The binder, a nanobody, covers a stretch of β-strands, an acidic loop and one face of a helix on a bacterial HicB-like antitoxin domain-containing protein. All structures and binding outcomes described here are computed predictions, and none comes from an assay.

Target sequence: MKFSMGQRQETIYSYTVLFEPAEEGGYVVHVPSLPGCVTQGETFEEARAMAEDVIQLYIETLKDSGDDVPVERENIIVSRVATKIFA

Starting nanobody: EVQLAESGGGLVEPGGSLRLSCAASGRTIDDYAMGWGRQAPGKQRELVATILVDGRAFYVDSVKGRFTISRDNAKNTVYLQMNSLKPEDTAVYYCNAVLESISSRPYYSWGQGTQVTVSS

Computed backbone of the complex, before any changes:
């Protein structure tokens, strides 16, 4: 016999995450599409796990408040662009 | 650069309350997302609550409605009011600061922790 968790709908949210190596070690995590959504981890694996947790908390808080949940558009491109400055 | 010192932990019966404090030094907390994590024996540290620079607060489901995080930038201090405590809240509670903006010098810090024990 299995224990039923009810008929919950699942919605999958996906966001680009930036992992910045912190000066004293570890990573600071930013989620550009969710203003103020930050966390950290002492290893990359910990930081990635914490990112999932903090994003979930952020979204659940927005939904509980009746606020819109930002949707990150697919096909975001992250790139580096160089420029030359003449003296 | 930010040093964090937690206090206010202790032994309490189920249903009781505790208020944790986190005094910051070295830098003001004005630009930092502040928070609390906890670590029970044999488990990884988990987020409990976060309060952003703009004052918005986020909580894990297991503490929502029971815990309240607040910040007092003038006193450089963060608080966690913990009500209706349960045995599963037993853990070492750590204060956390994370520089909220993207920076050329990203930074985060954890305190030393304060023990909270909830037992009958």
């Amino acid at each position: 016999m299995k224990f039923s968790m009810g008929q919950r709908q699942e919605t999958i949210y996906s966001y680009t995450v930036l992992f910045e190596p912190a000066e004293e070690g570890g990573y600071v995590v930013h989620v550009p599409s969710l203003p103020g959504c930050v966390t950290q981890g002492e290893t990359f694996e910990e930081a990635r796990a914490m990112a999932e947790d903090v994003i979930q908390l952020y979204i659940e808080t927005l939904k509980d408040s009746g606020d819109d949940v930002p949707v990150e558009r697919e096909n975001i491109i992250v790139s580096r662009v160089a420029t030359k400055i003449f003296a | 650069e930010v040093q964090l010192a937690e206090s206010g932990g202790g032994l309490v019966e189920p249903g009781g309350s505790l208020r944790l404090s986190c005094a910051a030094s070295g830098r003001t907390i004005d630009d930092y997302a502040m928070g609390w994590g906890r670590q029970a024996p044999g488990k990884q540290r988990e987020l409990v609550a976060t309060i952003l620079v703009d004052g918005r607060a986020f909580y894990v489901d297991s503490v929502k409605g029971r815990f309240t995080i607040s910040r007092d930038n003038a006193k450089n201090t963060v608080y966690l009011q913990m009500n209706s405590l349960k045995p599963e809240d037993t853990a070492v509670y750590y204060c956390n600061a994370v520089l909220e903006s993207i920076s050329s010098r990203p930074y985060y810090s954890w305190g030393q922790g304060t023990q909270v024990t909830v037992s009958s």

Numbering runs sequentially along each chain rather than by an antibody scheme, and residues belong to the binder unless marked as the target's. Each mutant is built on and compared with the incumbent, the best design so far.

## Mutant 1: F58M

F58M, in CDR2, is predicted to be advantageous. The phenylalanine rests against Y58 and T61 of the target helix; methionine keeps both and also reaches target L57, perhaps because a flexible hydrophobic chain follows the helix more closely. Nearby, R56 trades a hydrogen bond to the target P35 backbone for contact with target T61. The mutant becomes the incumbent.

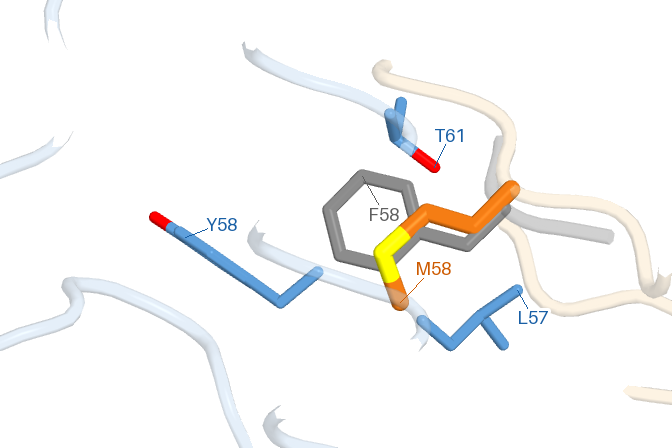
F58M beside target L57, Y58 and T61, with the old side chain gray, the new one orange and target residues blue. The close-ups each come from a single predicted structure, whose polar contacts are dashed; the text counts only contacts that most of the models share.

## Mutant 2: A33F and Y108F

Combining A33F in CDR1 with Y108F in CDR3 gives a large predicted loss. A33 only grazes target V38, whereas Y108 lies against a patch including target A22, V28 and Q40 and hydrogen-bonds to target E42. The mutant cannot be placed reliably, so crowding at 33 and the missing hydroxyl at 108 both remain possible causes.

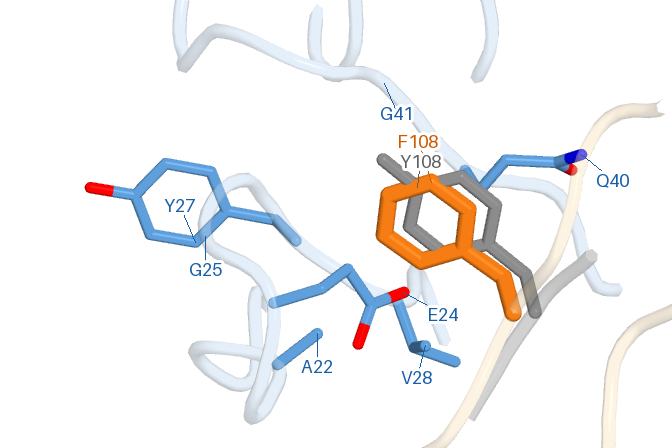
Y108F among target A22, G25, V28 and Q40.

## Mutant 3: P106G and Y107S

With P106G and Y107S in CDR3, predicted affinity rises. Proline leans on target E20 and V28, while the glycine backbone hydrogen-bonds to target E20 and the main chain of target P21 and E23. Glycine's flexibility and free amide plausibly allow this pairing. Position 107 makes little contact as either residue, though its contribution is not isolated. Both changes are carried forward.

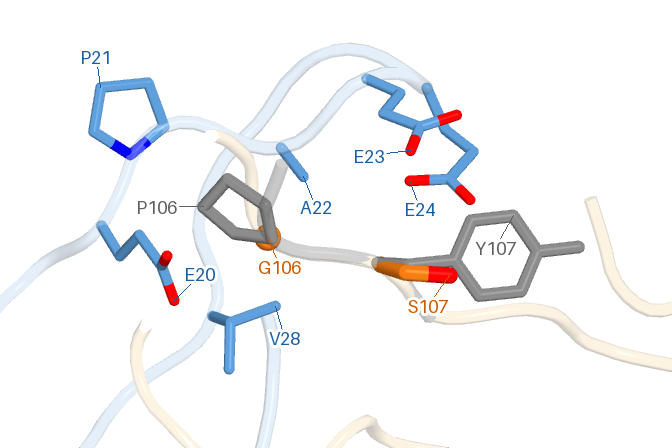
P106G and Y107S along target E20 to E24 and V28.

## Mutant 4: R105D

R105D in CDR3 is predicted to be tolerated, with binding about level. Both side chains contact target E23, and aspartate brings a like charge close to it. The absence of a clear penalty suggests that charge here matters little. The incumbent keeps R105.

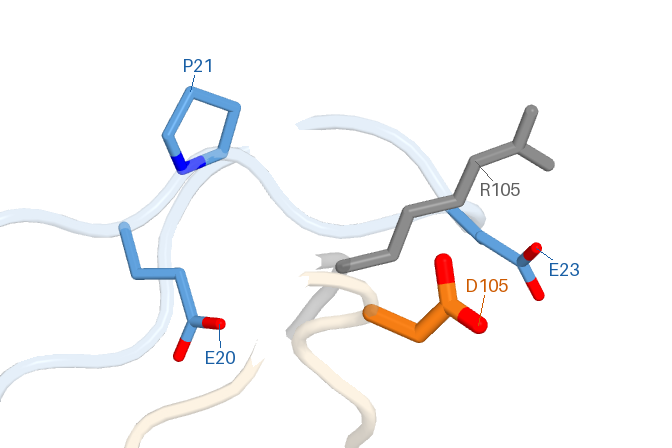
R105D near target E20, P21 and E23.

## Mutant 5: Y59F and I102L

Y59F in CDR2 and I102L in CDR3 leave computed binding essentially unchanged. Either ring at 59 only brushes target L57. Leucine, the same size as isoleucine, preserves the contact with target H30 and adds target E20. Neither change is kept.

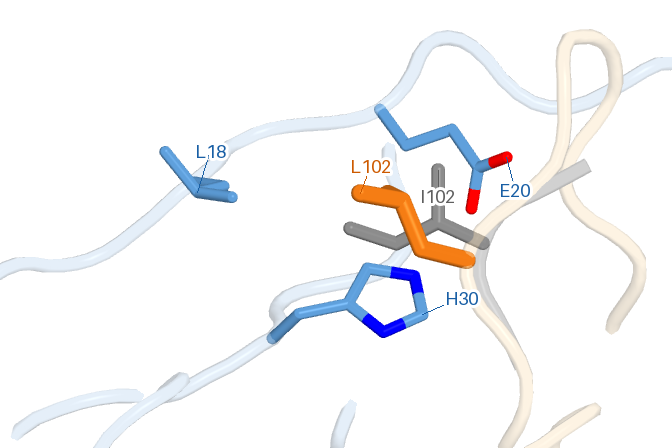
I102L beside target L18, E20 and H30.

## Mutant 6: E100L

E100L in CDR3 is predicted to be severely damaging. Glutamate sits against target G36 and V38, with its backbone hydrogen-bonded to target H30. Leucine touches target H30 and V38 but loses that bond and the G36 contact, while I102 parts from target H30. Since the lost bond involves the backbone, the new side chain may be shifting the loop.

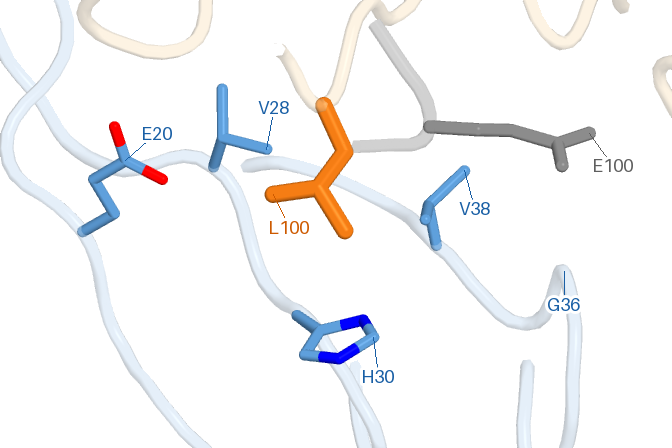
E100L among target V28, H30, G36 and V38.

## Mutant 7: I102V and S107G

When CDR3 takes I102V and S107G, computed binding goes down sharply. Valine still meets target H30, and position 107 stays peripheral, but G106 loses its main-chain bond with target E23. A second consecutive glycine may loosen the loop, although such small contact differences hardly explain so large a drop.

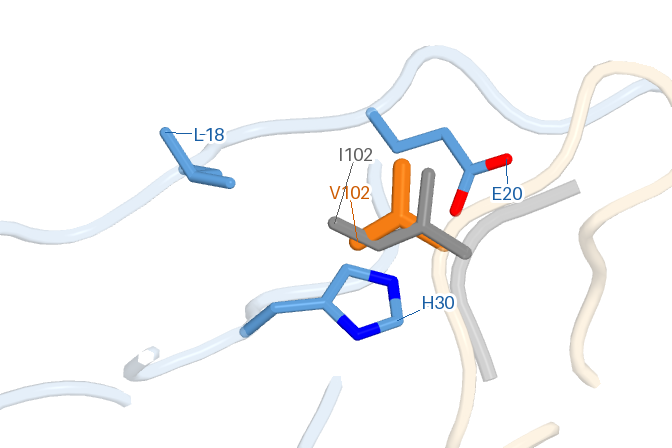
I102V beside target L18, E20 and H30.

## Mutant 8: A57E and G106I

A57E in CDR2 and G106I in CDR3 are predicted to destabilize the complex greatly. Position 57 scarcely reaches target T61 before or after. Isoleucine lies against target E20, P21, A22 and V28, but its backbone no longer bonds to the first two, and E100 loses its bond to target H30. The added packing seems a poor substitute, though the new charge at 57 could contribute.

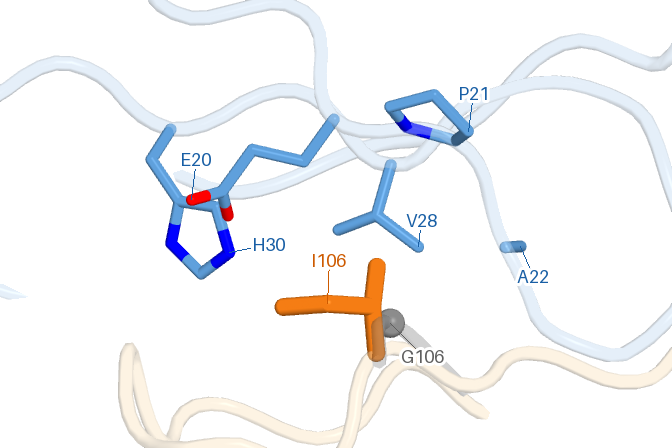
G106I with target E20, P21, A22 and V28.

## Mutant 9: V98T and E100L

With V98T and E100L in CDR3, predicted affinity falls steeply. Threonine keeps valine's contacts with target V28 and V38 and adds a hydrogen bond to target Q40. As with E100L alone, target H30 loses its bond from position 100 and its contact with I102, so the leucine is probably enough to explain the result.

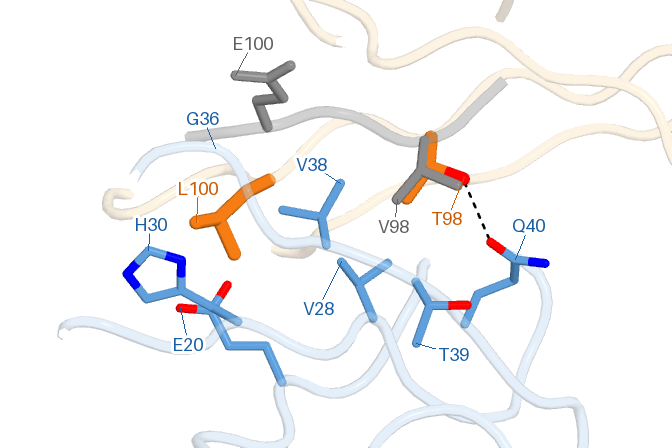
V98T and E100L facing target V28, H30, V38 and Q40.

## Mutant 10: G106R

G106R on its own brings a large predicted loss. The backbone bonds to target E20, P21 and E23 give way to a contact with target E24, and a new salt bridge from framework R45 to target E42 does not compensate. Although the target loop is acidic, close backbone fit appears to matter more here than positive charge.

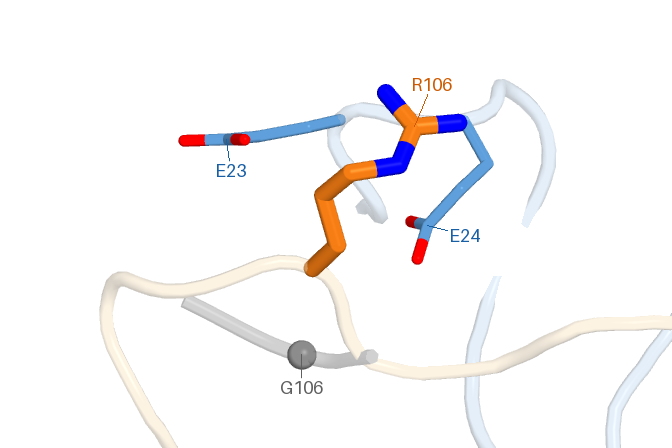
G106R near target E23 and E24, with the old binder laid onto the new pose.

## Mutant 11: L52F and G106N

L52F in CDR2 together with G106N is predicted to be highly damaging. Phenylalanine retains leucine's contact with target G36 and extends to target Y58. Asparagine rests on target E20 and V28 but forfeits the backbone bonds to target E20 and P21. This resembles the other replacements of G106, though L52F may share the cost.

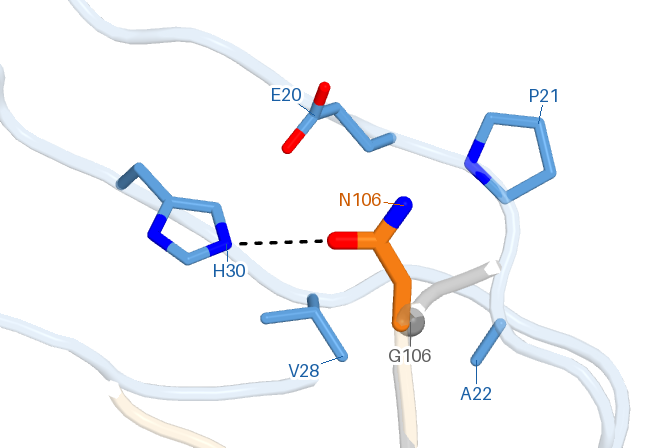
G106N with target E20, P21, A22 and V28.

## Mutant 12: A33N and S107W

After A33N in CDR1 and S107W in CDR3, computed binding goes down. Asparagine gains a hydrogen bond to the target G36 backbone, while tryptophan, like serine, only skims the acidic loop. L52, E100 and W110 lose contact with target G36, V38 and Q40, respectively, suggesting that added bulk unsettles the surrounding fit. The incumbent is still mutant 3.

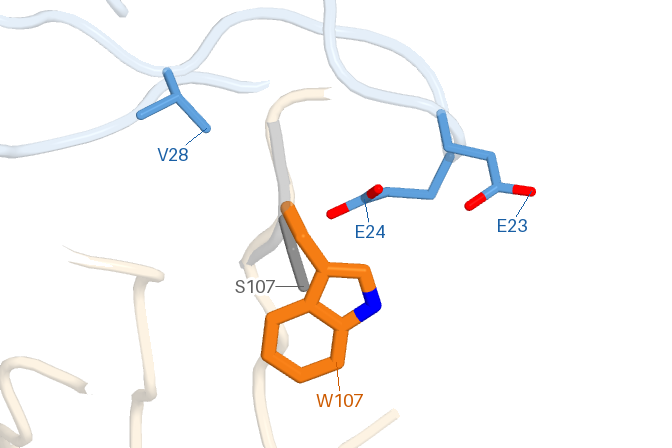
S107W near target E23, E24 and V28.

## Mutant 13: L52T and S103G

L52T in CDR2 and S103G in CDR3 are predicted to stabilize the complex. Threonine still touches target G36, and glycine keeps the backbone bond to target E20. The differences lie nearby: I102 reaches target E20 and S107 hydrogen-bonds to target E23, while G106 gives up its bond to target E20. CDR3 may settle more comfortably, but neither change can be credited alone. Both join the incumbent.

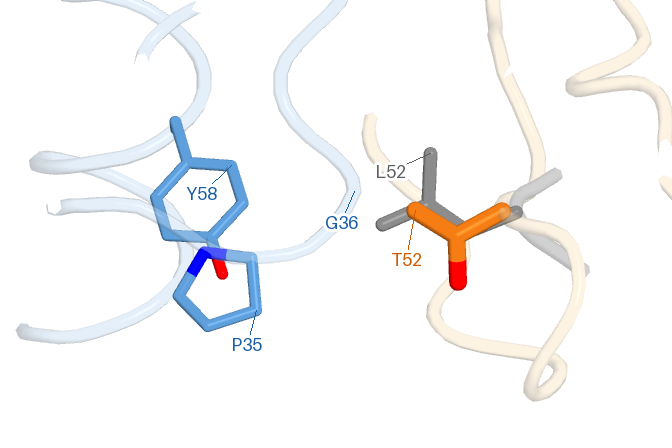
L52T beside target P35, G36 and Y58.

## Mutant 14: M58D and Y108L

M58D in CDR2 with Y108L in CDR3 makes predicted affinity fall sharply, and the modelled binding position is too uncertain to interpret. Aspartate puts a charge where methionine meets target L57, Y58 and T61. Leucine removes the ring lying on target A22, V28 and Q40 and the hydroxyl bonded to the target G25 backbone. Either could be responsible.

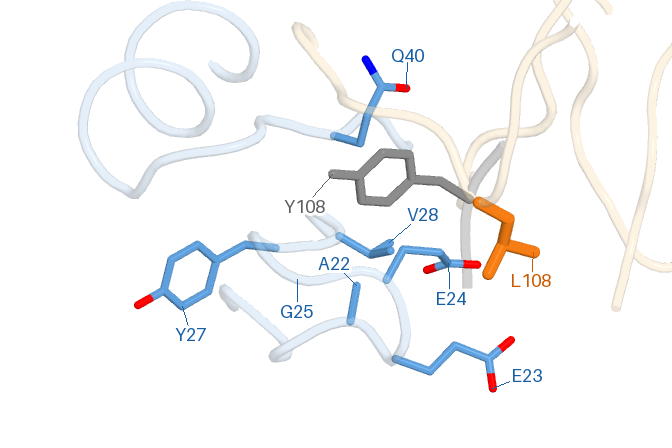
Y108L laid onto the earlier design's pose, near target A22, G25, V28 and Q40.

## Mutant 15: Y108M

Y108M alone is a predicted loss. Methionine covers the same patch as tyrosine, adds target G26 and keeps the backbone bond to target E24. It lacks the bond to the target G25 backbone, suggesting that tyrosine's hydroxyl or rigid ring supplies something beyond hydrophobic coverage.

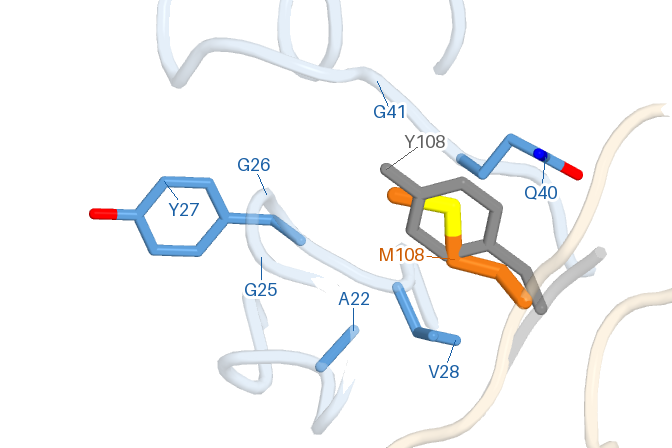
Y108M among target A22, G25, G26, V28 and Q40.

## Mutant 16: E100R and G106P

E100R and G106P in CDR3 are predicted to destabilize the complex severely. Arginine forms a salt bridge with target E20 but loses the backbone bond to target H30 and the contacts with target G36 and V38. Proline, which has no amide hydrogen, keeps the main-chain bond with target E23 but loses that with target P21. Both changes plausibly disturb the loop, and neither is kept.

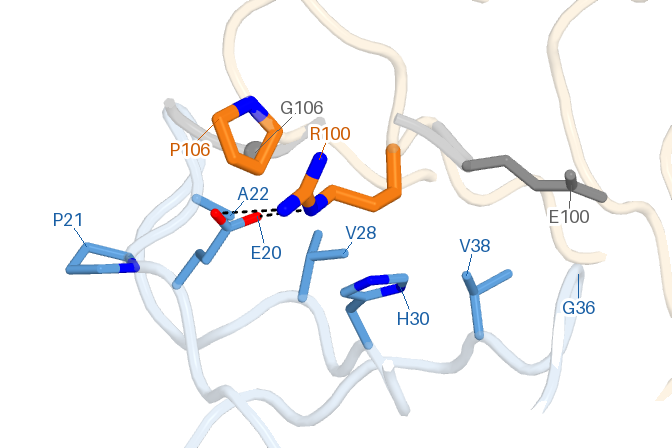
G106P and E100R with target E20, P21, V28 and H30.

## The final design

Mutant 13 is the best design overall, carrying L52T, F58M, S103G, P106G and Y107S. It shows a large predicted gain over the start, and its interface is modelled with moderate confidence.

Final nanobody: EVQLAESGGGLVEPGGSLRLSCAASGRTIDDYAMGWGRQAPGKQRELVATITVDGRAMYVDSVKGRFTISRDNAKNTVYLQMNSLKPEDTAVYYCNAVLESIGSRGSYSWGQGTQVTVSS

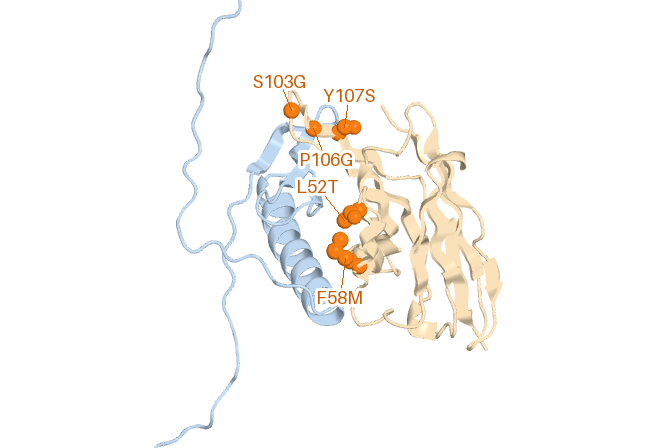
The final complex, with the target pale blue, the binder pale orange and side chains that differ from the start as orange spheres.

## What the target wants

The predictions favor a CDR3 whose backbone lies close to the target's strands and acidic loop. Glycine is preferred at 106, where it pairs with the main chain of target P21 and E23. Glutamate suits 100, by target H30, G36 and V38, and tyrosine suits 108, combining packing with a bond to target G25. V98 and an isoleucine or leucine at 102 provide hydrophobic cover for the strands. Against the target helix, flexible, hydrophobic methionine is favored at 58. The small residues T52, G103 and S107 are supported only as parts of paired changes.

The predictions argue against adding a side chain at 106, placing leucine or arginine at 100, or replacing Y108. Bulk at 33 and charge at 58 are also suspect, though tried only in combination. Extra packing or a new salt bridge generally brings no predicted gain when it costs the hydrogen bonds to target P21, G25 or H30.